# Fitting a nanobody to a Brix domain

A tyrosine on one of the target's strands offered a binder two things at once: an aromatic ring to lean against and a polar group for hydrogen bonding. The target was a Brix domain-containing protein from the TACK archaea, and the binder was a nanobody. Every structure and every verdict on binding came from prediction, not measurement.

Target sequence: MTILITTSRRTNQRTRRLAKELSWVIPFSIKINRGHMSLDDLRRLMYVKGFSKLIIITSRRGNPCTINFLYPSLKKFEYFLTLEIVGLKLQVDSKTHTILNEIQLRYIGGDKRIFEKLKTFIGEYLYDPLRKNGIKGYLSIREGEGHTILQFEDMDGEPIYPLLKVVLMRNELWC

Starting nanobody: QVQLVESGGGLVQPGRSLRLSCAASGYTISLFNMAWYRQAPGKQRELVASINVEGKAEYADSVKGRFTISRDNGKNTVYLQMNSLKPEDTAVYYCNVLFGKYWGQGTQVTVSS

Predicted structure:
Amino acid sequence: MTILITTSRRTNQRTRRLAKELSWVIPFSIKINRGHMSLDDLRRLMYVKGFSKLIIITSRRGNPCTINFLYPSLKKFEYFLTLEIVGLKLQVDSKTHTILNEIQLRYIGGDKRIFEKLKTFIGEYLYDPLRKNGIKGYLSIREGEGHTILQFEDMDGEPIYPLLKVVLMRNELWC
Amino acid sequence: QVQLVESGGGLVQPGRSLRLSCAASGYTISLFNMAWYRQAPGKQRELVASINVEGKAEYADSVKGRFTISRDNGKNTVYLQMNSLKPEDTAVYYCNVLFGKYWGQGTQVTVSS
């Protein structure tokens, strides 16, 4: 089962980098360049290639803006979860390169609705043995100051980036 | 590792009903939009029904009103109730994750006088 990760058509280097780093820490995911593809072009590509889930990162004024979790349907995409990005730290900012082949999703605090939706979309536990370079880790959902934190961690509890500070959006509003 | 086992097909007269089942293993179907597809001889496989993770269904126009997709996440099973069957519904029926690439053997449905 493969999750496709990409960006909006209007994008920038930092947004593309977030998409790439997410593909390193979410097992069974891959990043592609959006190019000029419409949403309908993406849906057709996903059908041909057999992708069942989509993550799109949008940008606004040169920065990542939202992360959207979508399922394809018969004629279009269903927006299952949309999060506004209000803070971000990347592996590139720390000069690290970590790949996870196994993650356990954990709820520690923050918006429980975000946790429950991520549990459905990603699953509580993922293990991709085909990622030979990967290590085990966690995706911990934590409370922040007016937001929820999506924190990857290794087995020792040390931070693994990307780290996302997010707020739940009611619908598929665009930036 | 993924297995999809379709069952419940058969030979029936026009106007009759069949109920198809799909037992999945290696998937936790509650995480996915699920679908039924069919493939008639000489035709491409087509999507006939889907059901999302929240239980909302969508149907191809050719089966709308006659077919009902449902899911039982506790049994890891998807169903297709096919009513008012027509000769045009004759096909091998497959279940899958919506847009999934792994296929079972399918179950034959034949609607003929």
């Amino acid at each position: 089962m493969t999750i496709l990760i990409t960006t909006s058509r209007r994008t920038n280097q930092r947004t593309r980098r977030l998409a790439k780093e997410l593909s390193w820490v979410i097992p069974f995911s891959i990043k592609i360049n959006r190019g000029h593809m419409s949403l309908d072009d993406l849906r057709r590509l996903m059908y041909v290639k057999g992708f069942s889930k989509l993550i799109i990162i949008t940008s606004r004024r040169g920065n990542p803006c939202t992360i959207n979790f979508l399922y394809p349907s018969l004629k279009k995409f269903e927006y299952f979860l949309t999060l506004e990005i209000v803070g971000l730290k990347l592996q590139v900012d720390s000069k690290t390169h970590t790949i996870l082949n196994e993650i356990q999703l954990r709820y520690i605090g923050g918006d429980k609705r975000i946790f429950e939706k991520l549990k459905t979309f990603i699953g509580e536990y993922l293990y991709d043995p085909l990622r030979k370079n990967g290590i085990k880790g966690y995706l911990s959902i934590r409370e922040g100051e007016g937001h929820t934190i999506l924190q990857f961690e290794d087995m020792d509890g040390e931070p693994i980036y990307p780290l996302l500070k997010v707020v739940l959006m009611r619908n598929e509003l665009w930036c | 590792q993924v297995q999809l086992v379709e069952s419940g097909g058969g030979l029936v007269q026009p106007g009759r009903s069949l109920r198809l089942s799909c037992a999945a293993s290696g998937y936790t179907i509650s995480l996915f939009n699920m679908a039924w597809y069919r493939q008639a001889p000489g035709k491409q496989r087509e999507l006939v029904a889907s059901i999302n993770v929240e239980g909302k269904a969508e149907y191809a126009d050719s089966v709308k009103g006659r077919f009902t997709i449902s899911r039982d996440n506790g049994k890891n099973t998807v169903y297709l109730q096919m009513n008012s069957l027509k000769p045009e519904d004759t096909a091998v029926y497959y279940c899958n994750v919506l847009f999934g690439k792994y296929w079972g053997q399918g179950t034959q449905v034949t609607v003929s006088s």

Residues are numbered sequentially along each chain, not by an antibody scheme. The tyrosine was the target's Tyr71, approached by the binder's CDR1 and CDR2 loops, while CDR3 reached a helix and neighbouring loops. Each round mutated the running best, initially the starting nanobody.

## 1. Phe32 to Tyr and Phe99 to Tyr

Predicted binding after Phe32 to Tyr and Phe99 to Tyr was far worse than that of the running best. In CDR1, Phe32 had rested against the target's Met1, Ser52 and Lys53. In CDR3, Phe99 had lain against the target's Arg43, Met46, Tyr47 and Pro72. Each ring gained only a hydroxyl, yet no reliable complex emerged, and neither mutation could be blamed separately.

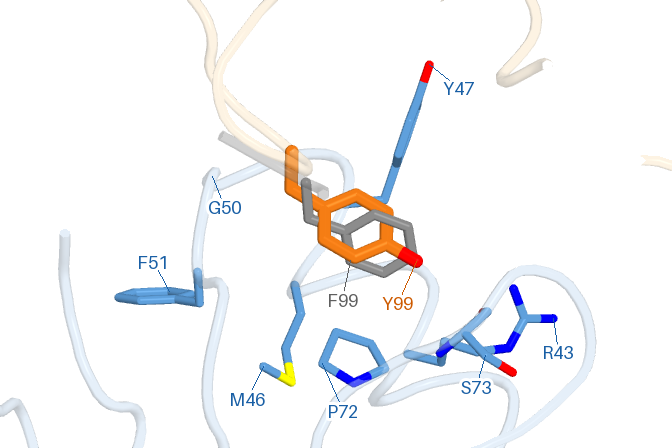
Phe99 to Tyr near the target's Arg43, Met46, Tyr47 and Pro72, with the old side chain gray, the new one orange and target residues blue. Throughout, dashed lines are the polar contacts of just the one model drawn; the text follows the consensus of the predictions, so the two can differ.

## 2. Asn33 to Ile

Set against the running best, the Asn33 to Ile variant was predicted to be far inferior. This CDR1 asparagine had touched the target's Tyr71 and hydrogen-bonded to Glu78 and the backbone of Pro72. Isoleucine's side chain can make neither bond, which probably explains why the binder found no dependable position.

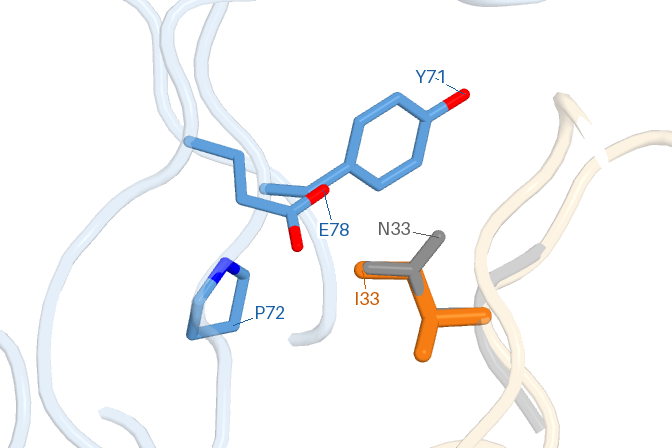
Asn33 to Ile beside the target's Tyr71, Pro72 and Glu78.

## 3. Phe32 to Trp

In the Phe32 to Trp variant, the modelled association was stronger than in the running best. Tryptophan kept the same target neighbours, Met1, Ser52 and Lys53, while the binder's Leu98 gained a backbone hydrogen bond to Ser52. The broader ring may have covered this surface better and helped settle CDR3. Trp32 was carried forward.

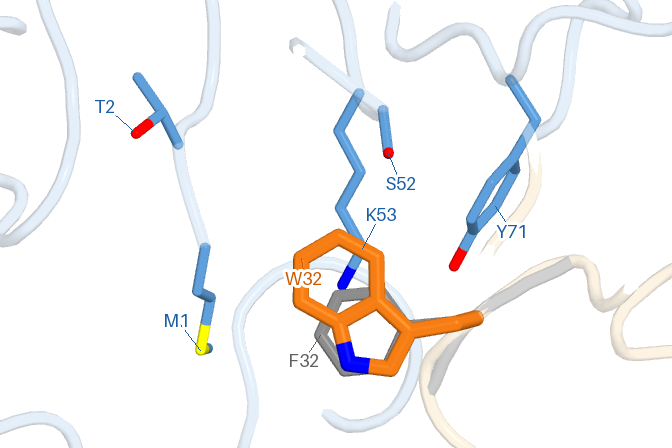
Phe32 to Trp among the target's Met1, Ser52, Lys53 and Tyr71.

## 4. Asn33 to Leu

Given Asn33 to Leu, the model expected greatly diminished binding, and it could not place the binder with confidence. Leucine resembles asparagine in shape but lacks the amide that bonded to the target's Pro72 and Glu78. Shape alone was apparently not enough.

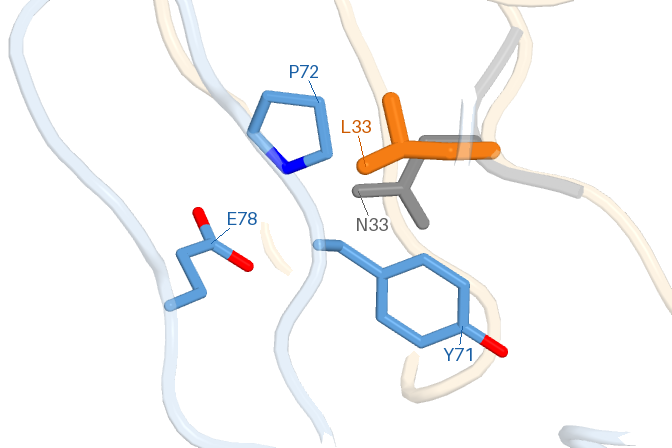
Asn33 to Leu beside the target's Tyr71, Pro72 and Glu78.

## 5. Phe99 to Glu

For Phe99 to Glu, the computed verdict was a heavy loss, with no trustworthy arrangement of the two chains. A glutamate near the target's Arg43 might seem attractive, but the ring had also covered Met46, Tyr47 and Pro72. A charged group was probably a poor substitute on that largely nonpolar surface.

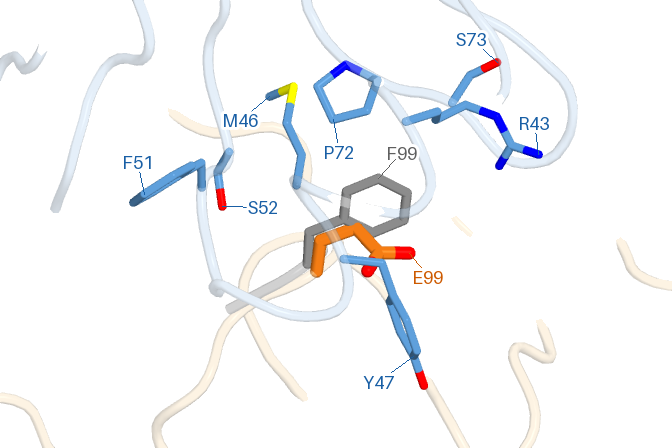
Phe99 to Glu, laid onto the earlier design's pose, near the target's Arg43, Met46, Tyr47 and Pro72.

## 6. Val53 to Thr

After Val53 to Thr, the binder was predicted to hold on far more loosely than the running best, and its placement became uncertain. This CDR2 valine had nestled against the target's Tyr71, Phe80 and Thr120. Threonine swaps one methyl for a hydroxyl, which would likely give up water here without finding a good partner.

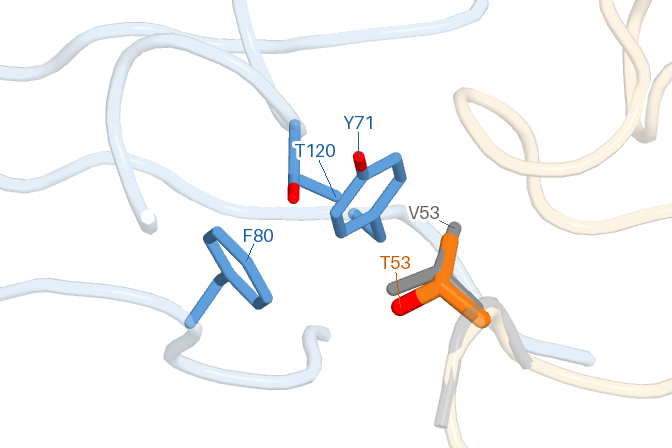
Val53 to Thr against the target's Tyr71, Phe80 and Thr120.

## 7. Asn33 to His and Phe99 to Tyr

Predicted binding after Asn33 to His and Phe99 to Tyr was worse than that of the running best. His33 still touched the target's Tyr71 and bonded to Glu78, but lost the bond to Pro72's backbone. Tyr99 kept the ring's contacts and added hydrogen bonds to the target's Arg43 and the backbone of Ser73. The binder's Glu54 also replaced its Glu58 as a like-charged neighbour of the target's Glu78. New hydrogen bonds did not ensure a gain, though the two mutations' effects could not be separated.

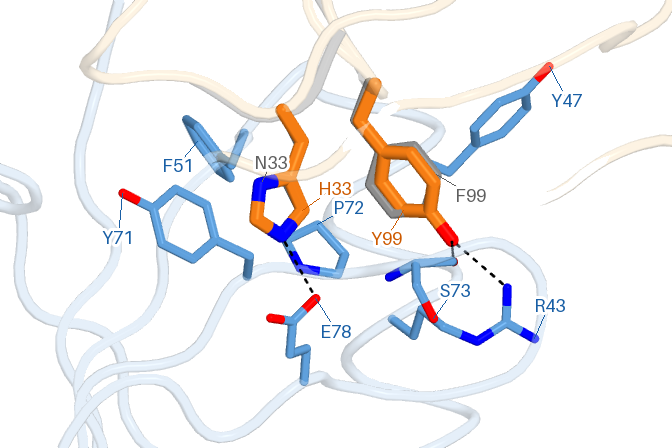
Asn33 to His and Phe99 to Tyr with the target's Arg43, Tyr47, Tyr71, Pro72, Ser73 and Glu78.

## 8. Leu98 to Ile and Lys101 to Leu

The variant with Leu98 to Ile and Lys101 to Leu, both in CDR3, was predicted to be superior to the running best. Ile98 kept the backbone bond to the target's Ser52 and the contact with Ser73, and also reached Pro72. Leu101 lay against the target's Lys49 and Gly50, where the running best's lysine had touched only Gly50. Closer packing may have helped, as may removing a positive charge near Lys49. Both mutations were kept.

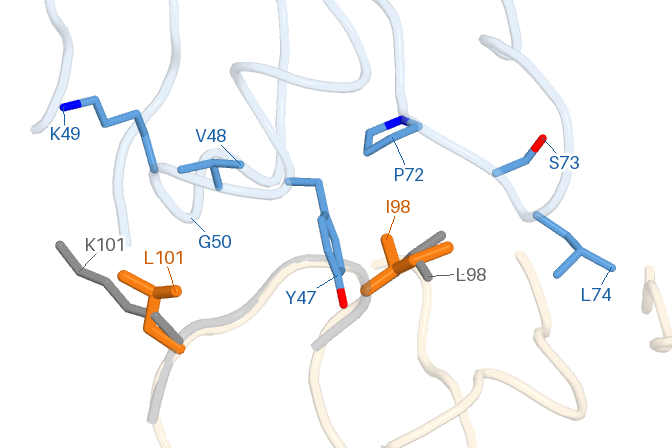
Leu98 to Ile and Lys101 to Leu near the target's Lys49, Gly50, Pro72 and Ser73.

## 9. Asn52 to Trp

In the Asn52 to Trp variant, the modelled association was much weaker than in the running best, with no convincing docked structure. This CDR2 asparagine had leaned on the target's Glu78 and hydrogen-bonded to it. The bulky indole probably disrupted that bond and crowded the site.

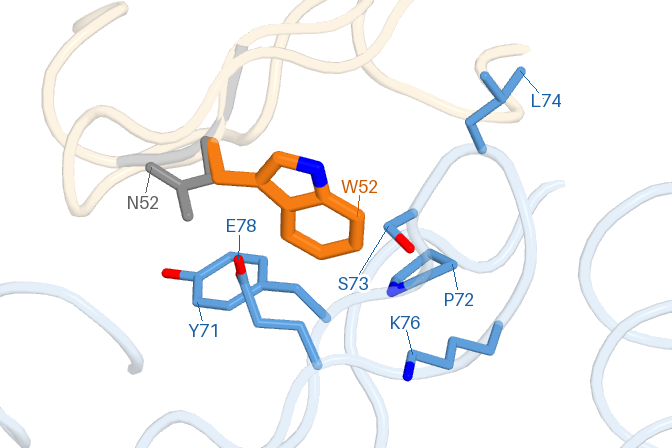
Asn52 to Trp, laid onto the earlier design's pose, near the target's Tyr71, Leu74 and Glu78.

## 10. Glu58 to Leu and Leu101 to Asp

Given Glu58 to Leu and Leu101 to Asp, the model expected sharply diminished binding and offered no reliable complex. In CDR2, Glu58 had hydrogen-bonded to the target's Ser73 and the backbone of Leu74, also resting against Leu74. Leucine could not reproduce those bonds, while aspartate removed the nonpolar side chain beside the target's Lys49 and Gly50. Either or both could have been responsible.

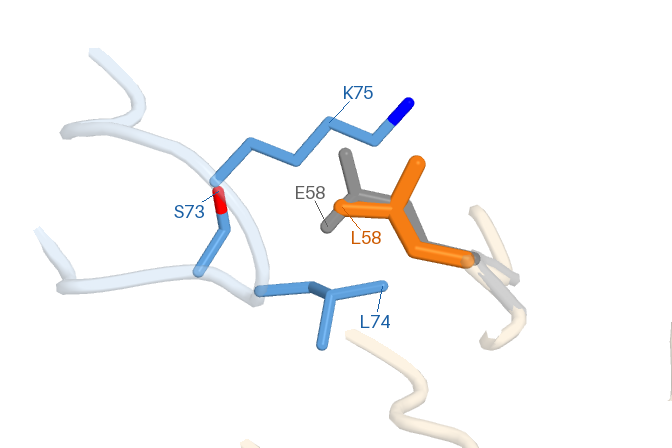
Glu58 to Leu, laid onto the earlier design's pose, near the target's Ser73, Leu74 and Lys75.

## 11. Asn33 to Gly

For Asn33 to Gly, the computed verdict was a large loss, and the binder's position was unresolved. Glycine left no side chain to meet the target's Tyr71, Pro72 or Glu78. Alongside isoleucine and leucine, this suggested that the missing amide mattered more than unwanted bulk.

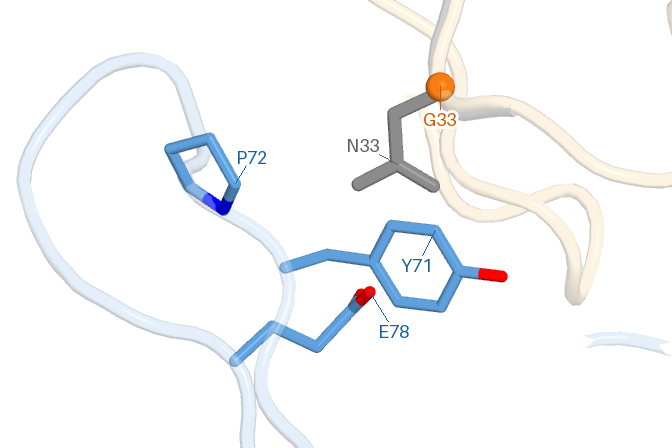
Asn33 to Gly beside the target's Tyr71, Pro72 and Glu78.

## 12. Ser30 to Thr and Ile98 to Leu

After Ser30 to Thr and Ile98 to Leu, the binder was predicted to hold on more loosely than the running best. Position 30, in CDR1, only grazed the target's Thr120 either way. Leu98 retained its contacts with the target's Ser52 and Ser73 but lost Pro72. This was consistent with isoleucine fitting better, although the paired change prevented a clean test.

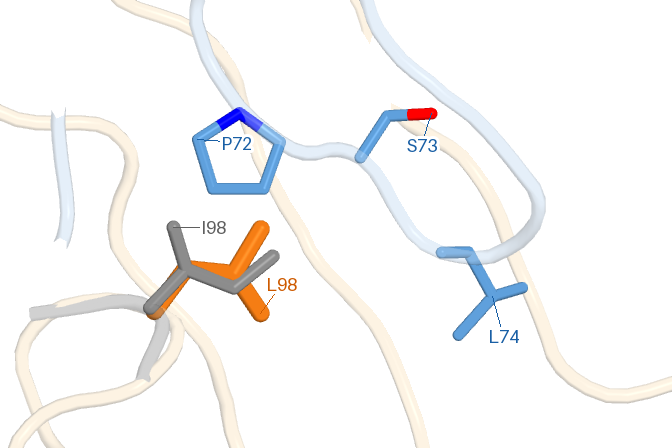
Ile98 to Leu near the target's Pro72, Ser73 and Leu74.

## 13. Tyr27 to Arg

Predicted binding after Tyr27 to Arg was worse than that of the running best. The CDR1 tyrosine had rested on the target's Met1, whereas arginine found no lasting partner. The binder's Asn33 also lost its bond to the target's Pro72 backbone, so the ring may have helped position the whole loop.

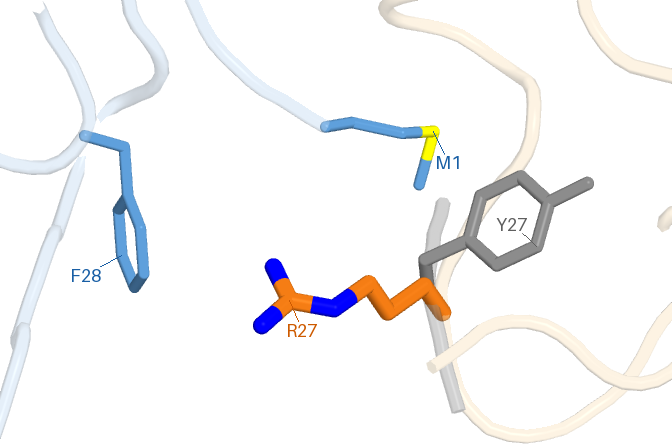
Tyr27 to Arg near the target's Met1 and Phe28.

## 14. Leu31 to Gly

Set against the running best, the Leu31 to Gly variant was predicted to be superior. This CDR1 position gave up its contacts with the target's Thr120 and Gly123 but kept its backbone hydrogen bonds to Lys53 and Tyr71. The contacts alone did not explain the gain; perhaps a smaller residue let the loop sit with less strain. Gly31 was carried forward.

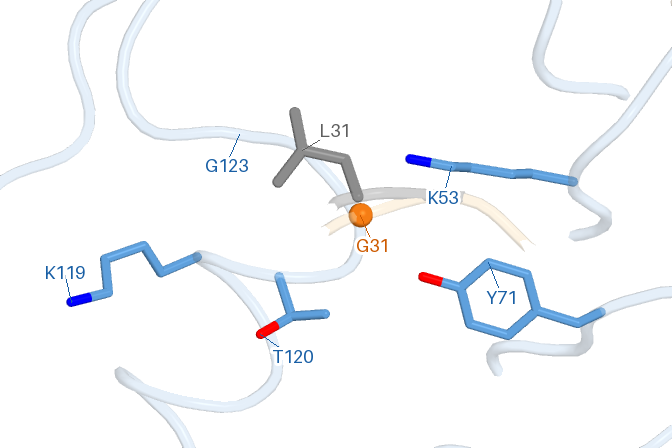
Leu31 to Gly near the target's Lys53, Tyr71, Thr120 and Gly123.

## 15. Gly31 to Ser

In the Gly31 to Ser variant, the modelled association was about as strong as in the running best. Serine kept the backbone bonds and added hydrogen bonds to the target's Lys53 and the backbones of Thr120 and Phe121. However, the binder's Asn52 and Glu58 lost their bonds to the target's Glu78 and Ser73, respectively, and Ile98 lost touch with Ser73. These changes may have cancelled out, and glycine stayed.

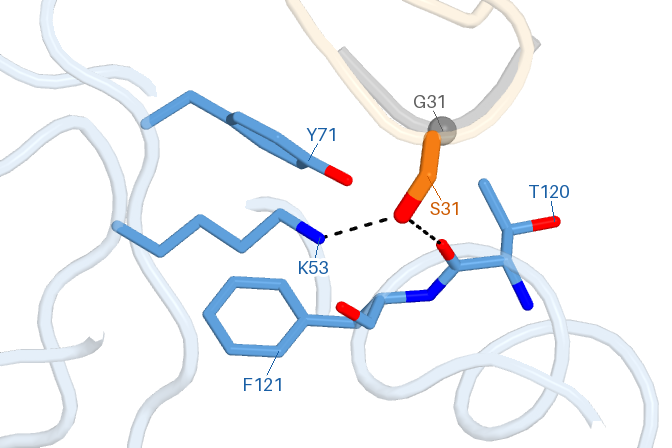
Gly31 to Ser near the target's Lys53, Tyr71, Thr120 and Phe121.

## What this target wants from a binder

The best design came from round 14 and combined Leu31 to Gly, Phe32 to Trp, Leu98 to Ile and Lys101 to Leu. Its interface was modelled with confidence, and its predicted binding was far better than the starting nanobody's.

Final nanobody: QVQLVESGGGLVQPGRSLRLSCAASGYTISGWNMAWYRQAPGKQRELVASINVEGKAEYADSVKGRFTISRDNGKNTVYLQMNSLKPEDTAVYYCNVIFGLYWGQGTQVTVSS

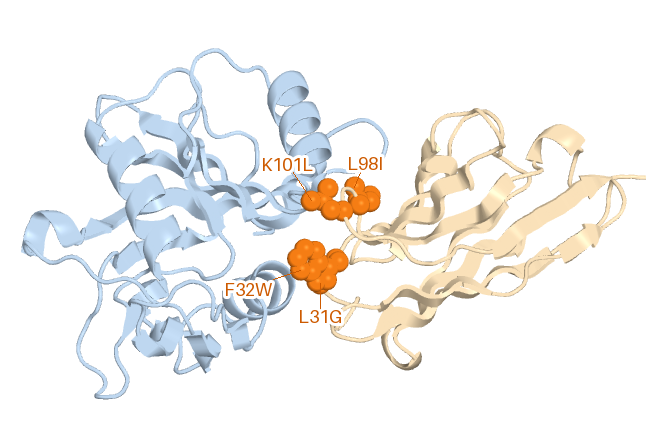
The final complex, with the target pale blue, the binder pale orange and the side chains that differ from the start as orange spheres.

Around the target's Tyr71, the predictions favored a small residue at binder position 31, tryptophan at 32 and nonpolar valine at 53. They favored asparagines at 33 and 52 to bond with the target's Glu78, with Asn33 also reaching the Pro72 backbone. The binder's Glu54, never mutated, paired with the target's Lys117, and Glu58 bonded to the loop at Ser73 and Leu74.

In CDR3, the predictions favored Phe99 against the target's helix, flanked by Ile98 and Leu101, a pair adopted together. They argued against removing the amide at 33, adding bulk at 52, introducing a hydroxyl at 53, or trading the rings at 27 and 99 for charged side chains.